Scientist: The target is a DUF1311 domain-containing protein from Legionella: MINMKLKATLIACLSVLTLSSYANSSENKEVILQQCHDLASTVASLVSSQAKKTCAEKLVIASLHIDTAADWIVEDVHSAAKQELDNAIYSLQYAELNSCNRYIQISHSKLEAQRIKSLL

The starting antibody Fv, numbered sequentially along each chain, is: VH: EVQLVESGGGLVQPGGSLRLSCAASGFTISAGFMHWVRQAPGKGLEWVASIYVPTGLTSYADSVKGRFTISADTSKNTAYLQMNSLRAEDTAVYYCARAEFDPVSGTQYIGYWGQGTLVTVSS VL: DIQMTQSPSSLSASVGDRVTITCRASQSIDNRLAWYQQKPGKAPKLLIYSASTLQSGVPSRFSGSRSGTDFTLTISSLQPEDFATYYCQQTYDLRRTFGQGTKVEIK

Colleague: The structures and the changes in binding all come from computer predictions, not lab measurements.

Scientist: The first step is VL Y92H+L94P. VL Y92 hydrogen-bonds to target Q34 and H37, while VL L94 lies against target D71 and E75, its backbone bonding to D71. Does the pair improve binding?

Colleague: No, predicted binding is far worse, with no reliable pose to inspect. Proline lacks a backbone NH to offer D71, and histidine may not reach Q34, but either mutation could be responsible.

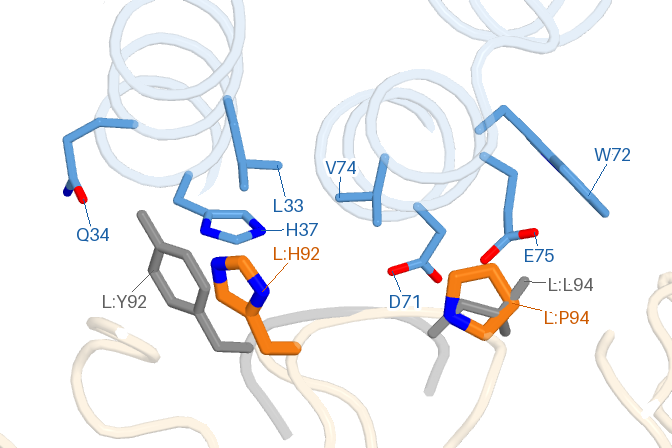
VL Y92H+L94P near target Q34, H37, D71 and E75, with old side chains gray, new ones orange and target residues blue. In every panel, a dashed line is a polar contact in that particular model; the description keeps to bonds found in a majority of the models.

Scientist: VH T55 has no steady contact, and VL D93 rests on target V74. Can I order VH T55V + VL D93P without losing binding?

Colleague: No, expect a large drop. The complex is again too uncertain to read. Proline might distort CDR-L3, though the valine is not tested separately.

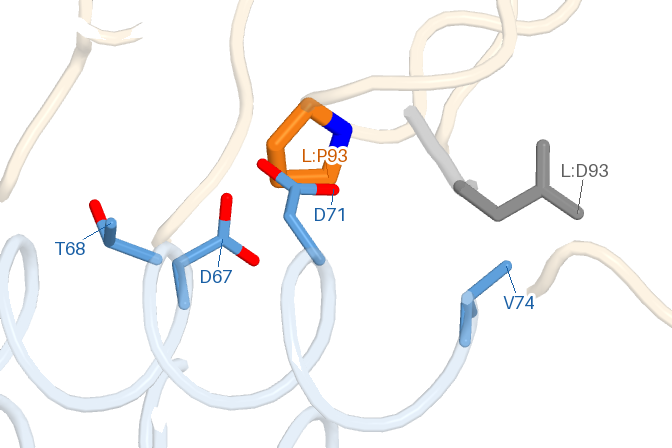
VL D93P, overlaid on the parent's pose, with target D71 and V74.

Scientist: VH Y52 packs against target T68, W72 and E84 and hydrogen-bonds to E84; VH S59 bonds to target E75. How does VH Y52G+S59G rank against the parent?

Colleague: Far below it in predicted binding, with no dependable pose. Two glycines remove both side chains and probably loosen CDR-H2 as well.

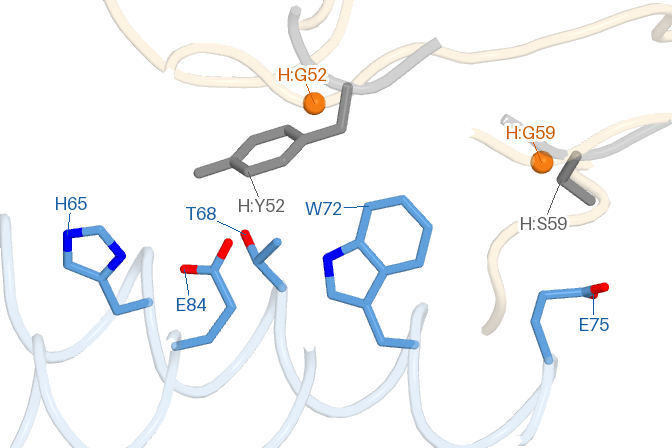
VH Y52G+S59G with target T68, W72, E75 and E84.

Scientist: VH S105 makes a backbone hydrogen bond to target S41. Assume VH S105L goes in. Is binding predicted to drop?

Colleague: Yes. Leucine only grazes target S41 and A44, and the bond disappears. VH F101 also leaves target V60, and VL R32 loses its bond to the backbone of target H37. The larger side chain may unsettle the fit without finding a pocket.

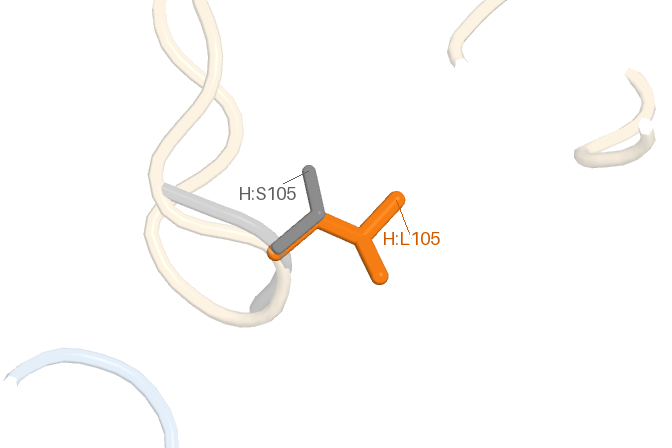
VH S105L, with no target residue close enough to draw.

Scientist: What about VH V104I+S105T? VH V104 just brushes target A44, and VH S105 has that bond to S41. Is binding any better?

Colleague: No, predicted binding stays about the same. Both new residues barely reach the target, while VH Q108 gains a hydrogen bond to target D71. The S41 bond goes here too, so its loss alone is unlikely to explain the leucine result.

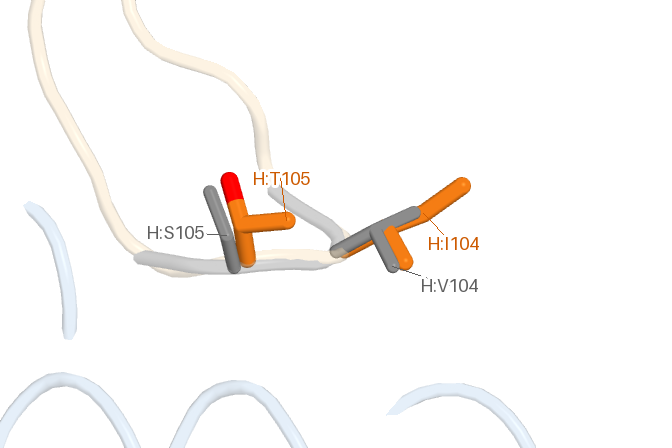
VH V104I+S105T, with no target residue within drawing range.

Scientist: VH Q108 packs against target L64 and hydrogen-bonds to D67 and T68. Is VH Q108K safe to order?

Colleague: Yes, predicted binding improves, and this becomes the parent. Lysine keeps the T68 bond and forms salt bridges with target D67 and D71, which sit about a helical turn apart. A positive charge between two carboxylates plausibly outweighs the losses, which include VH Y52's contact with target E84 and VH F101's with V60.

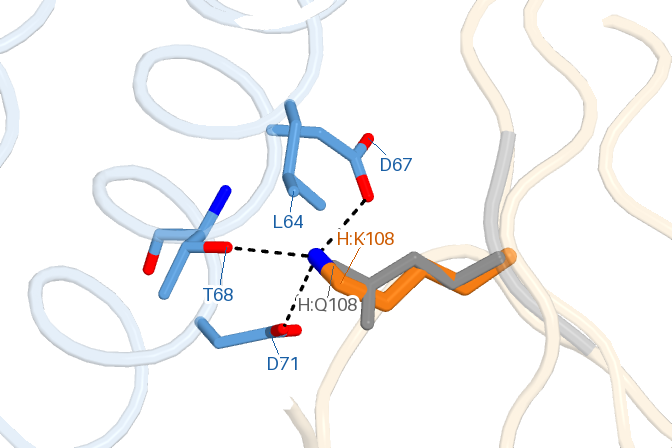
VH Q108K with target L64, D67, T68 and D71.

Scientist: VH F33 now lies against target D71 and W72, and VH G106 skims target A40, A44 and D67. Where does VH F33Y+G106L rank?

Colleague: Far below the parent in the predictions. Tyrosine hydrogen-bonds to D71 and W72, and leucine packs against target A44 and S63. However, VH F101 loses target S63, and VL D30 loses its bond to target Q34. Replacing glycine may crowd or strain CDR-H3, though this pair alone cannot show that.

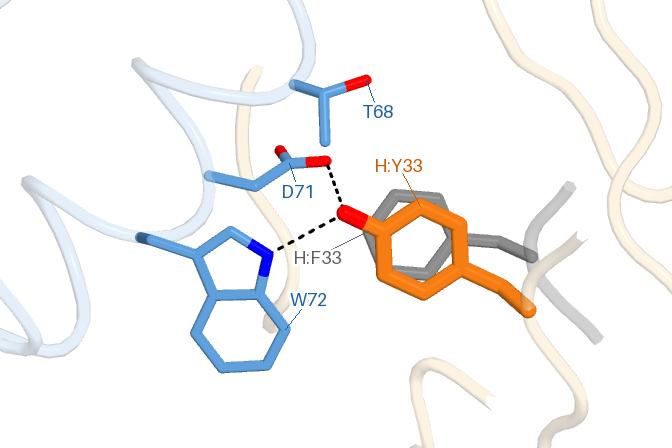
VH F33Y with target T68, D71 and W72.

Scientist: Suppose we use VH I29L+F33Y. VH I29 has no steady contact, and VH F33 still rests on target D71 and W72. Is a drop predicted?

Colleague: No, binding is predicted to rise, and both mutations carry forward. Tyrosine packs against target T68, D71 and W72 and hydrogen-bonds to the last two. VH Y52 regains target E84, and VH L57 reaches target V77. The added hydroxyl is the likelier contributor, although VH L29, still without contacts, could act indirectly. This also points to VH G106L as the previous step's problem.

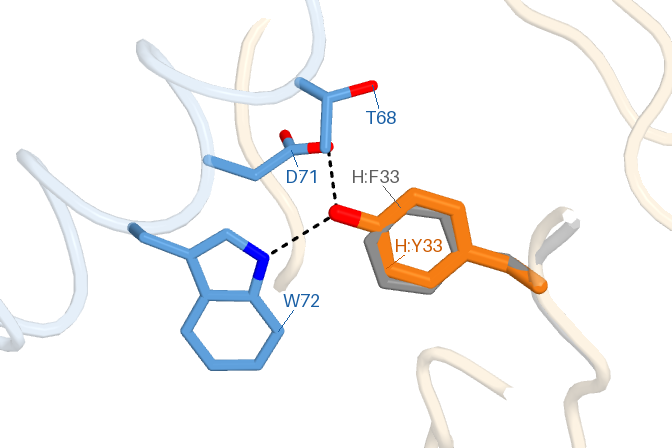
VH F33Y beside target T68, D71 and W72.

Scientist: VH V104 grazes target A44, and VH T107 grazes target D67. Does VH V104R+T107S strengthen binding?

Colleague: No, modelled binding is about level, so the parent stays. Arginine merely brushes target A44 and S45, and serine barely meets D67. Added positive charge seems to offer little without an acidic partner in reach.

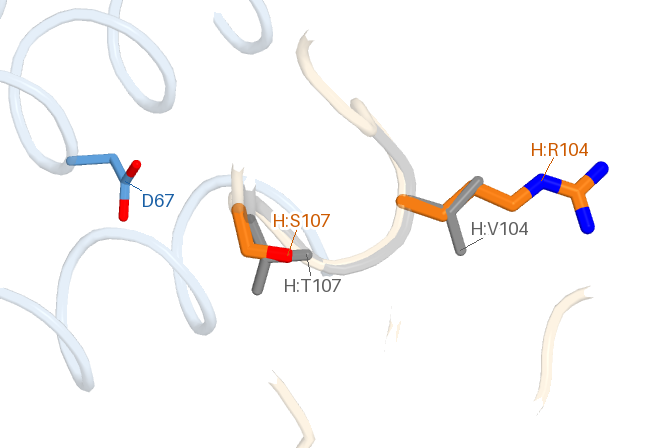
VH V104R+T107S with target D67.

Scientist: VL A51 makes no steady contact, and VL D93 sits against target V74. Can I order VL A51T+D93I without worrying?

Colleague: Yes, binding is expected to improve, and this is the new parent. Isoleucine packs against the same valine, while threonine makes no steady contact. A hydrophobic side chain probably suits V74 better than a carboxylate, especially near the acidic target D71, but the two mutations are not separated.

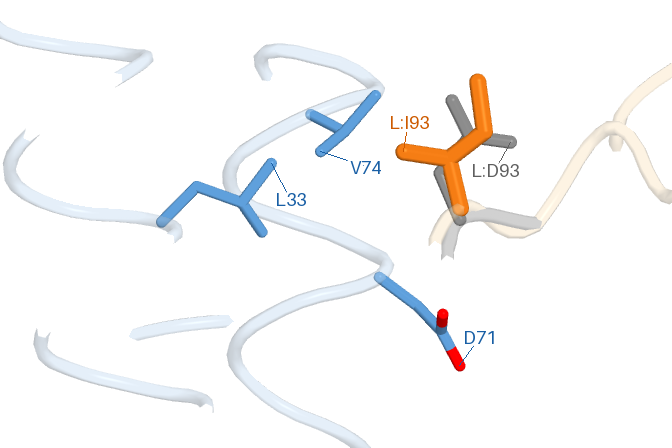
VL D93I with target L33, D71 and V74.

Scientist: VH F101 packs against target S63 and L64. How should VH F101V rank?

Colleague: Below the parent in predicted binding. Valine keeps only L64, while VH P103 loses target V60 and VH K108 loses its bond to target T68. The ring probably fills space that supports neighboring CDR-H3 contacts too.

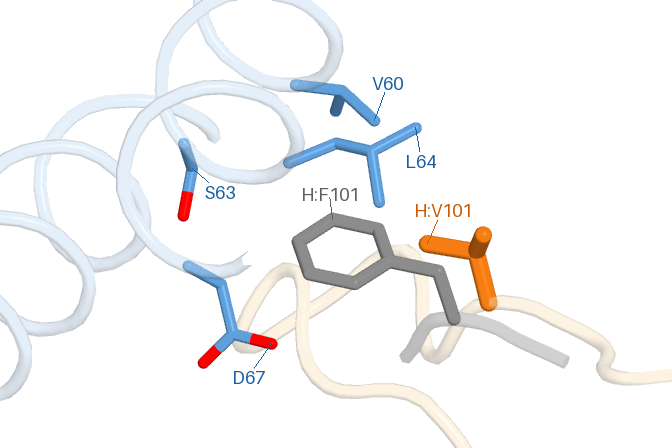
VH F101V with target V60, S63, L64 and D67.

Scientist: Assume VH F101W + VL Y92H. VH F101 covers target S63 and L64; VL Y92 packs against target L33 and H37 and bonds to Q34 and H37. Does predicted binding fall?

Colleague: Yes, it falls. Tryptophan adds target V60, and VL R32 gains a hydrogen bond to H37. Histidine keeps the packing but loses both of tyrosine's bonds. That loss may be the cost, or tryptophan may be too bulky.

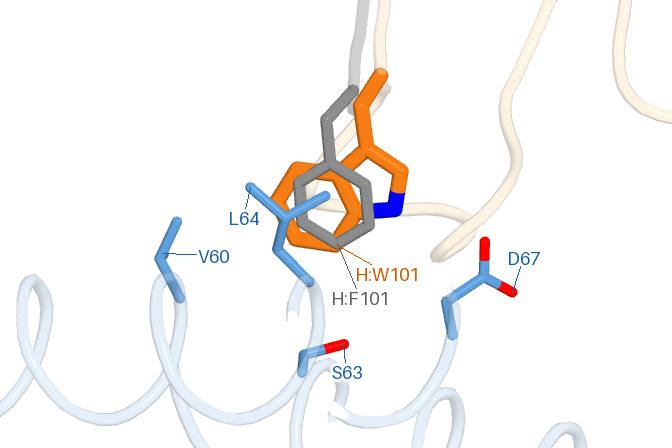
VH F101W with target V60, S63, L64 and D67.

Scientist: And VL Y92F alone, where tyrosine has those contacts with target L33, Q34 and H37? Does it bind better?

Colleague: No, predicted binding is about unchanged, and the parent keeps tyrosine. Phenylalanine retains the packing and the backbone bond to H37, losing only the Q34 bond. The hydroxyl therefore looks dispensable.

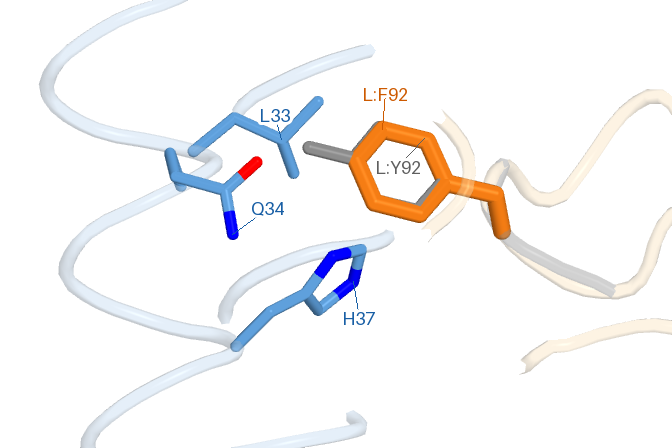
VL Y92F with target L33, Q34 and H37.

Scientist: VH S59 hydrogen-bonds to target E75, and VH K108 bridges target D67 and D71 while bonding to T68. Is VH S59D+K108Q a safe order?

Colleague: No, predicted binding drops sharply. Aspartate puts a negative charge beside E75. Glutamine packs against target L64 and bonds to D67 and T68, but both salt bridges are gone. Lysine has already outranked glutamine here, and repulsion from the aspartate probably adds to the loss.

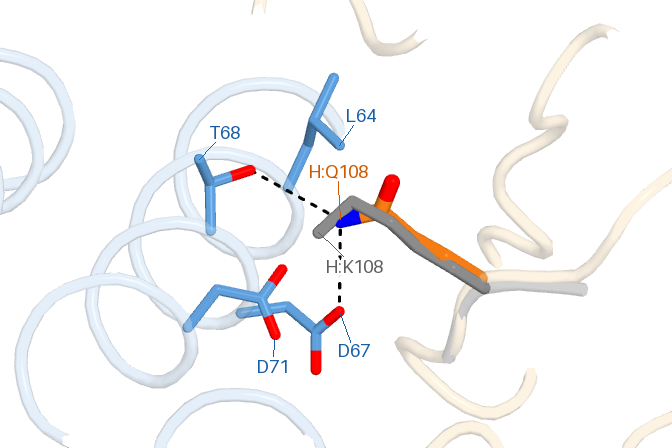
VH K108Q with target L64, D67, T68 and D71.

Scientist: VH P103 rests on target V60. VL R32 packs against target H37 and forms a salt bridge with D67. Where does VH P103F + VL R32T rank?

Colleague: Far below the parent, as modelled. Phenylalanine still touches only V60, and threonine has no steady contact. Losing arginine's charge and reach is the more visible explanation, although removing proline could also change the shape of CDR-H3.

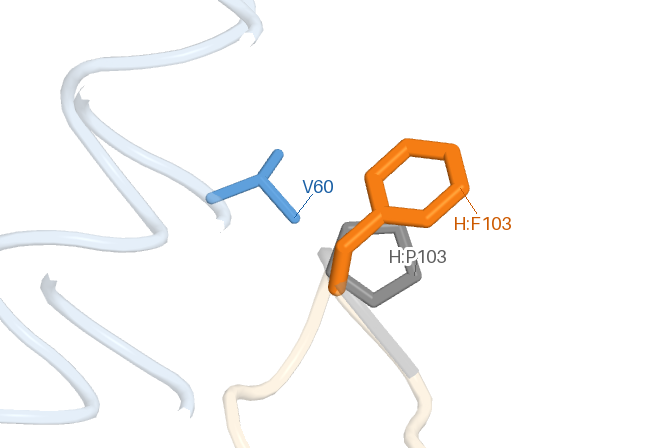
VH P103F with target V60.

Scientist: Suppose VH F101Y replaces the ring lying on target S63 and L64. Is binding predicted to drop?

Colleague: No, it is predicted to stay level, and the parent stands. Tyrosine keeps that packing, reaches target D67, and hydrogen-bonds to the S63 side chain and the backbone of S63 and L64. Those bonds may only repay the cost of taking water away from the hydroxyl.

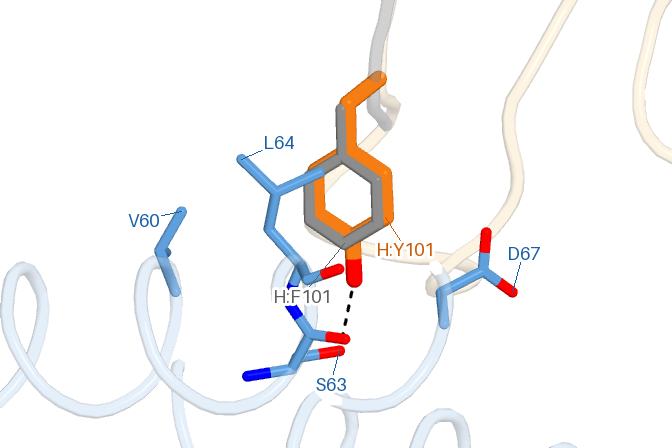
VH F101Y with target V60, S63, L64 and D67.

Scientist: VL Y92 contacts target L33, Q34 and H37, and VL L94 packs against target D71, W72 and E75. Does VL Y92F+L94Q improve binding?

Colleague: No, predicted binding is much worse. Phenylalanine behaves as before, but glutamine keeps only D71, and VH S59 loses its bond to E75. Since VL Y92F alone is neutral, VL L94Q is the likely cause: a polar amide seems a poor substitute for leucine against W72.

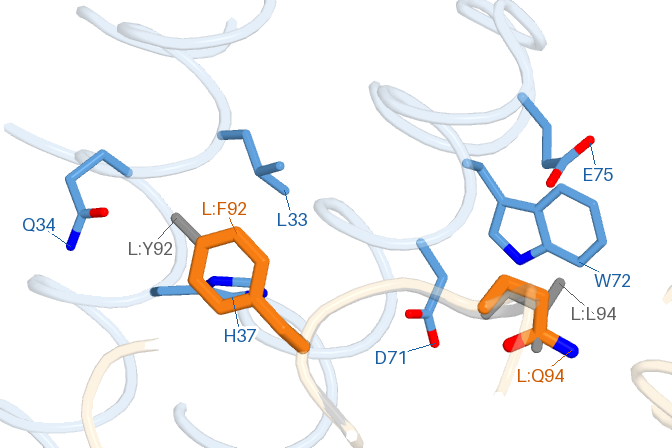
VL Y92F+L94Q with target L33, Q34, H37, D71, W72 and E75.

Scientist: Which design comes out best overall?

Colleague: The one carrying VH I29L+F33Y+Q108K and VL A51T+D93I. Its interface is confidently modelled, and its predicted binding is far better than the starting design's: VH: EVQLVESGGGLVQPGGSLRLSCAASGFTLSAGYMHWVRQAPGKGLEWVASIYVPTGLTSYADSVKGRFTISADTSKNTAYLQMNSLRAEDTAVYYCARAEFDPVSGTKYIGYWGQGTLVTVSS VL: DIQMTQSPSSLSASVGDRVTITCRASQSIDNRLAWYQQKPGKAPKLLIYSTSTLQSGVPSRFSGSRSGTDFTLTISSLQPEDFATYYCQQTYILRRTFGQGTKVEIK

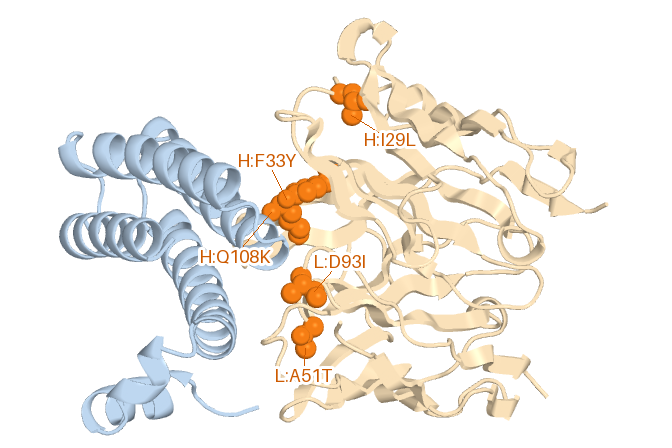
The final complex, with the target pale blue, the binder pale orange and side chains changed from the start as orange spheres.

Scientist: So what does this target want from a binder?

Colleague: The predictions favor positive side chains placed at its acidic helical face. VH K108 and VL R32 pair with target D67, VH K108 and VL R96 with D71, and VL R95 with E75. Around target W72, they favor tyrosines at VH 33 and 52 and leucines at VH 57 and VL 94, with serine at VH 59 bonding to E75. Isoleucine at VL 93 appears to suit target V74. Phenylalanine and tyrosine serve about equally at VH 101, against target S63 and L64, and at VL 92, against target L33 and H37.

They argue against shrinking VH 101 or putting leucine at VH 105. With less certainty, since these come from paired mutations, they also disfavor bulk at VH 106, an acid at VH 59, glutamine at VL 94, loss of VL R32, prolines at VL 93 or 94, and stripping VH 52 and 59 down to glycine.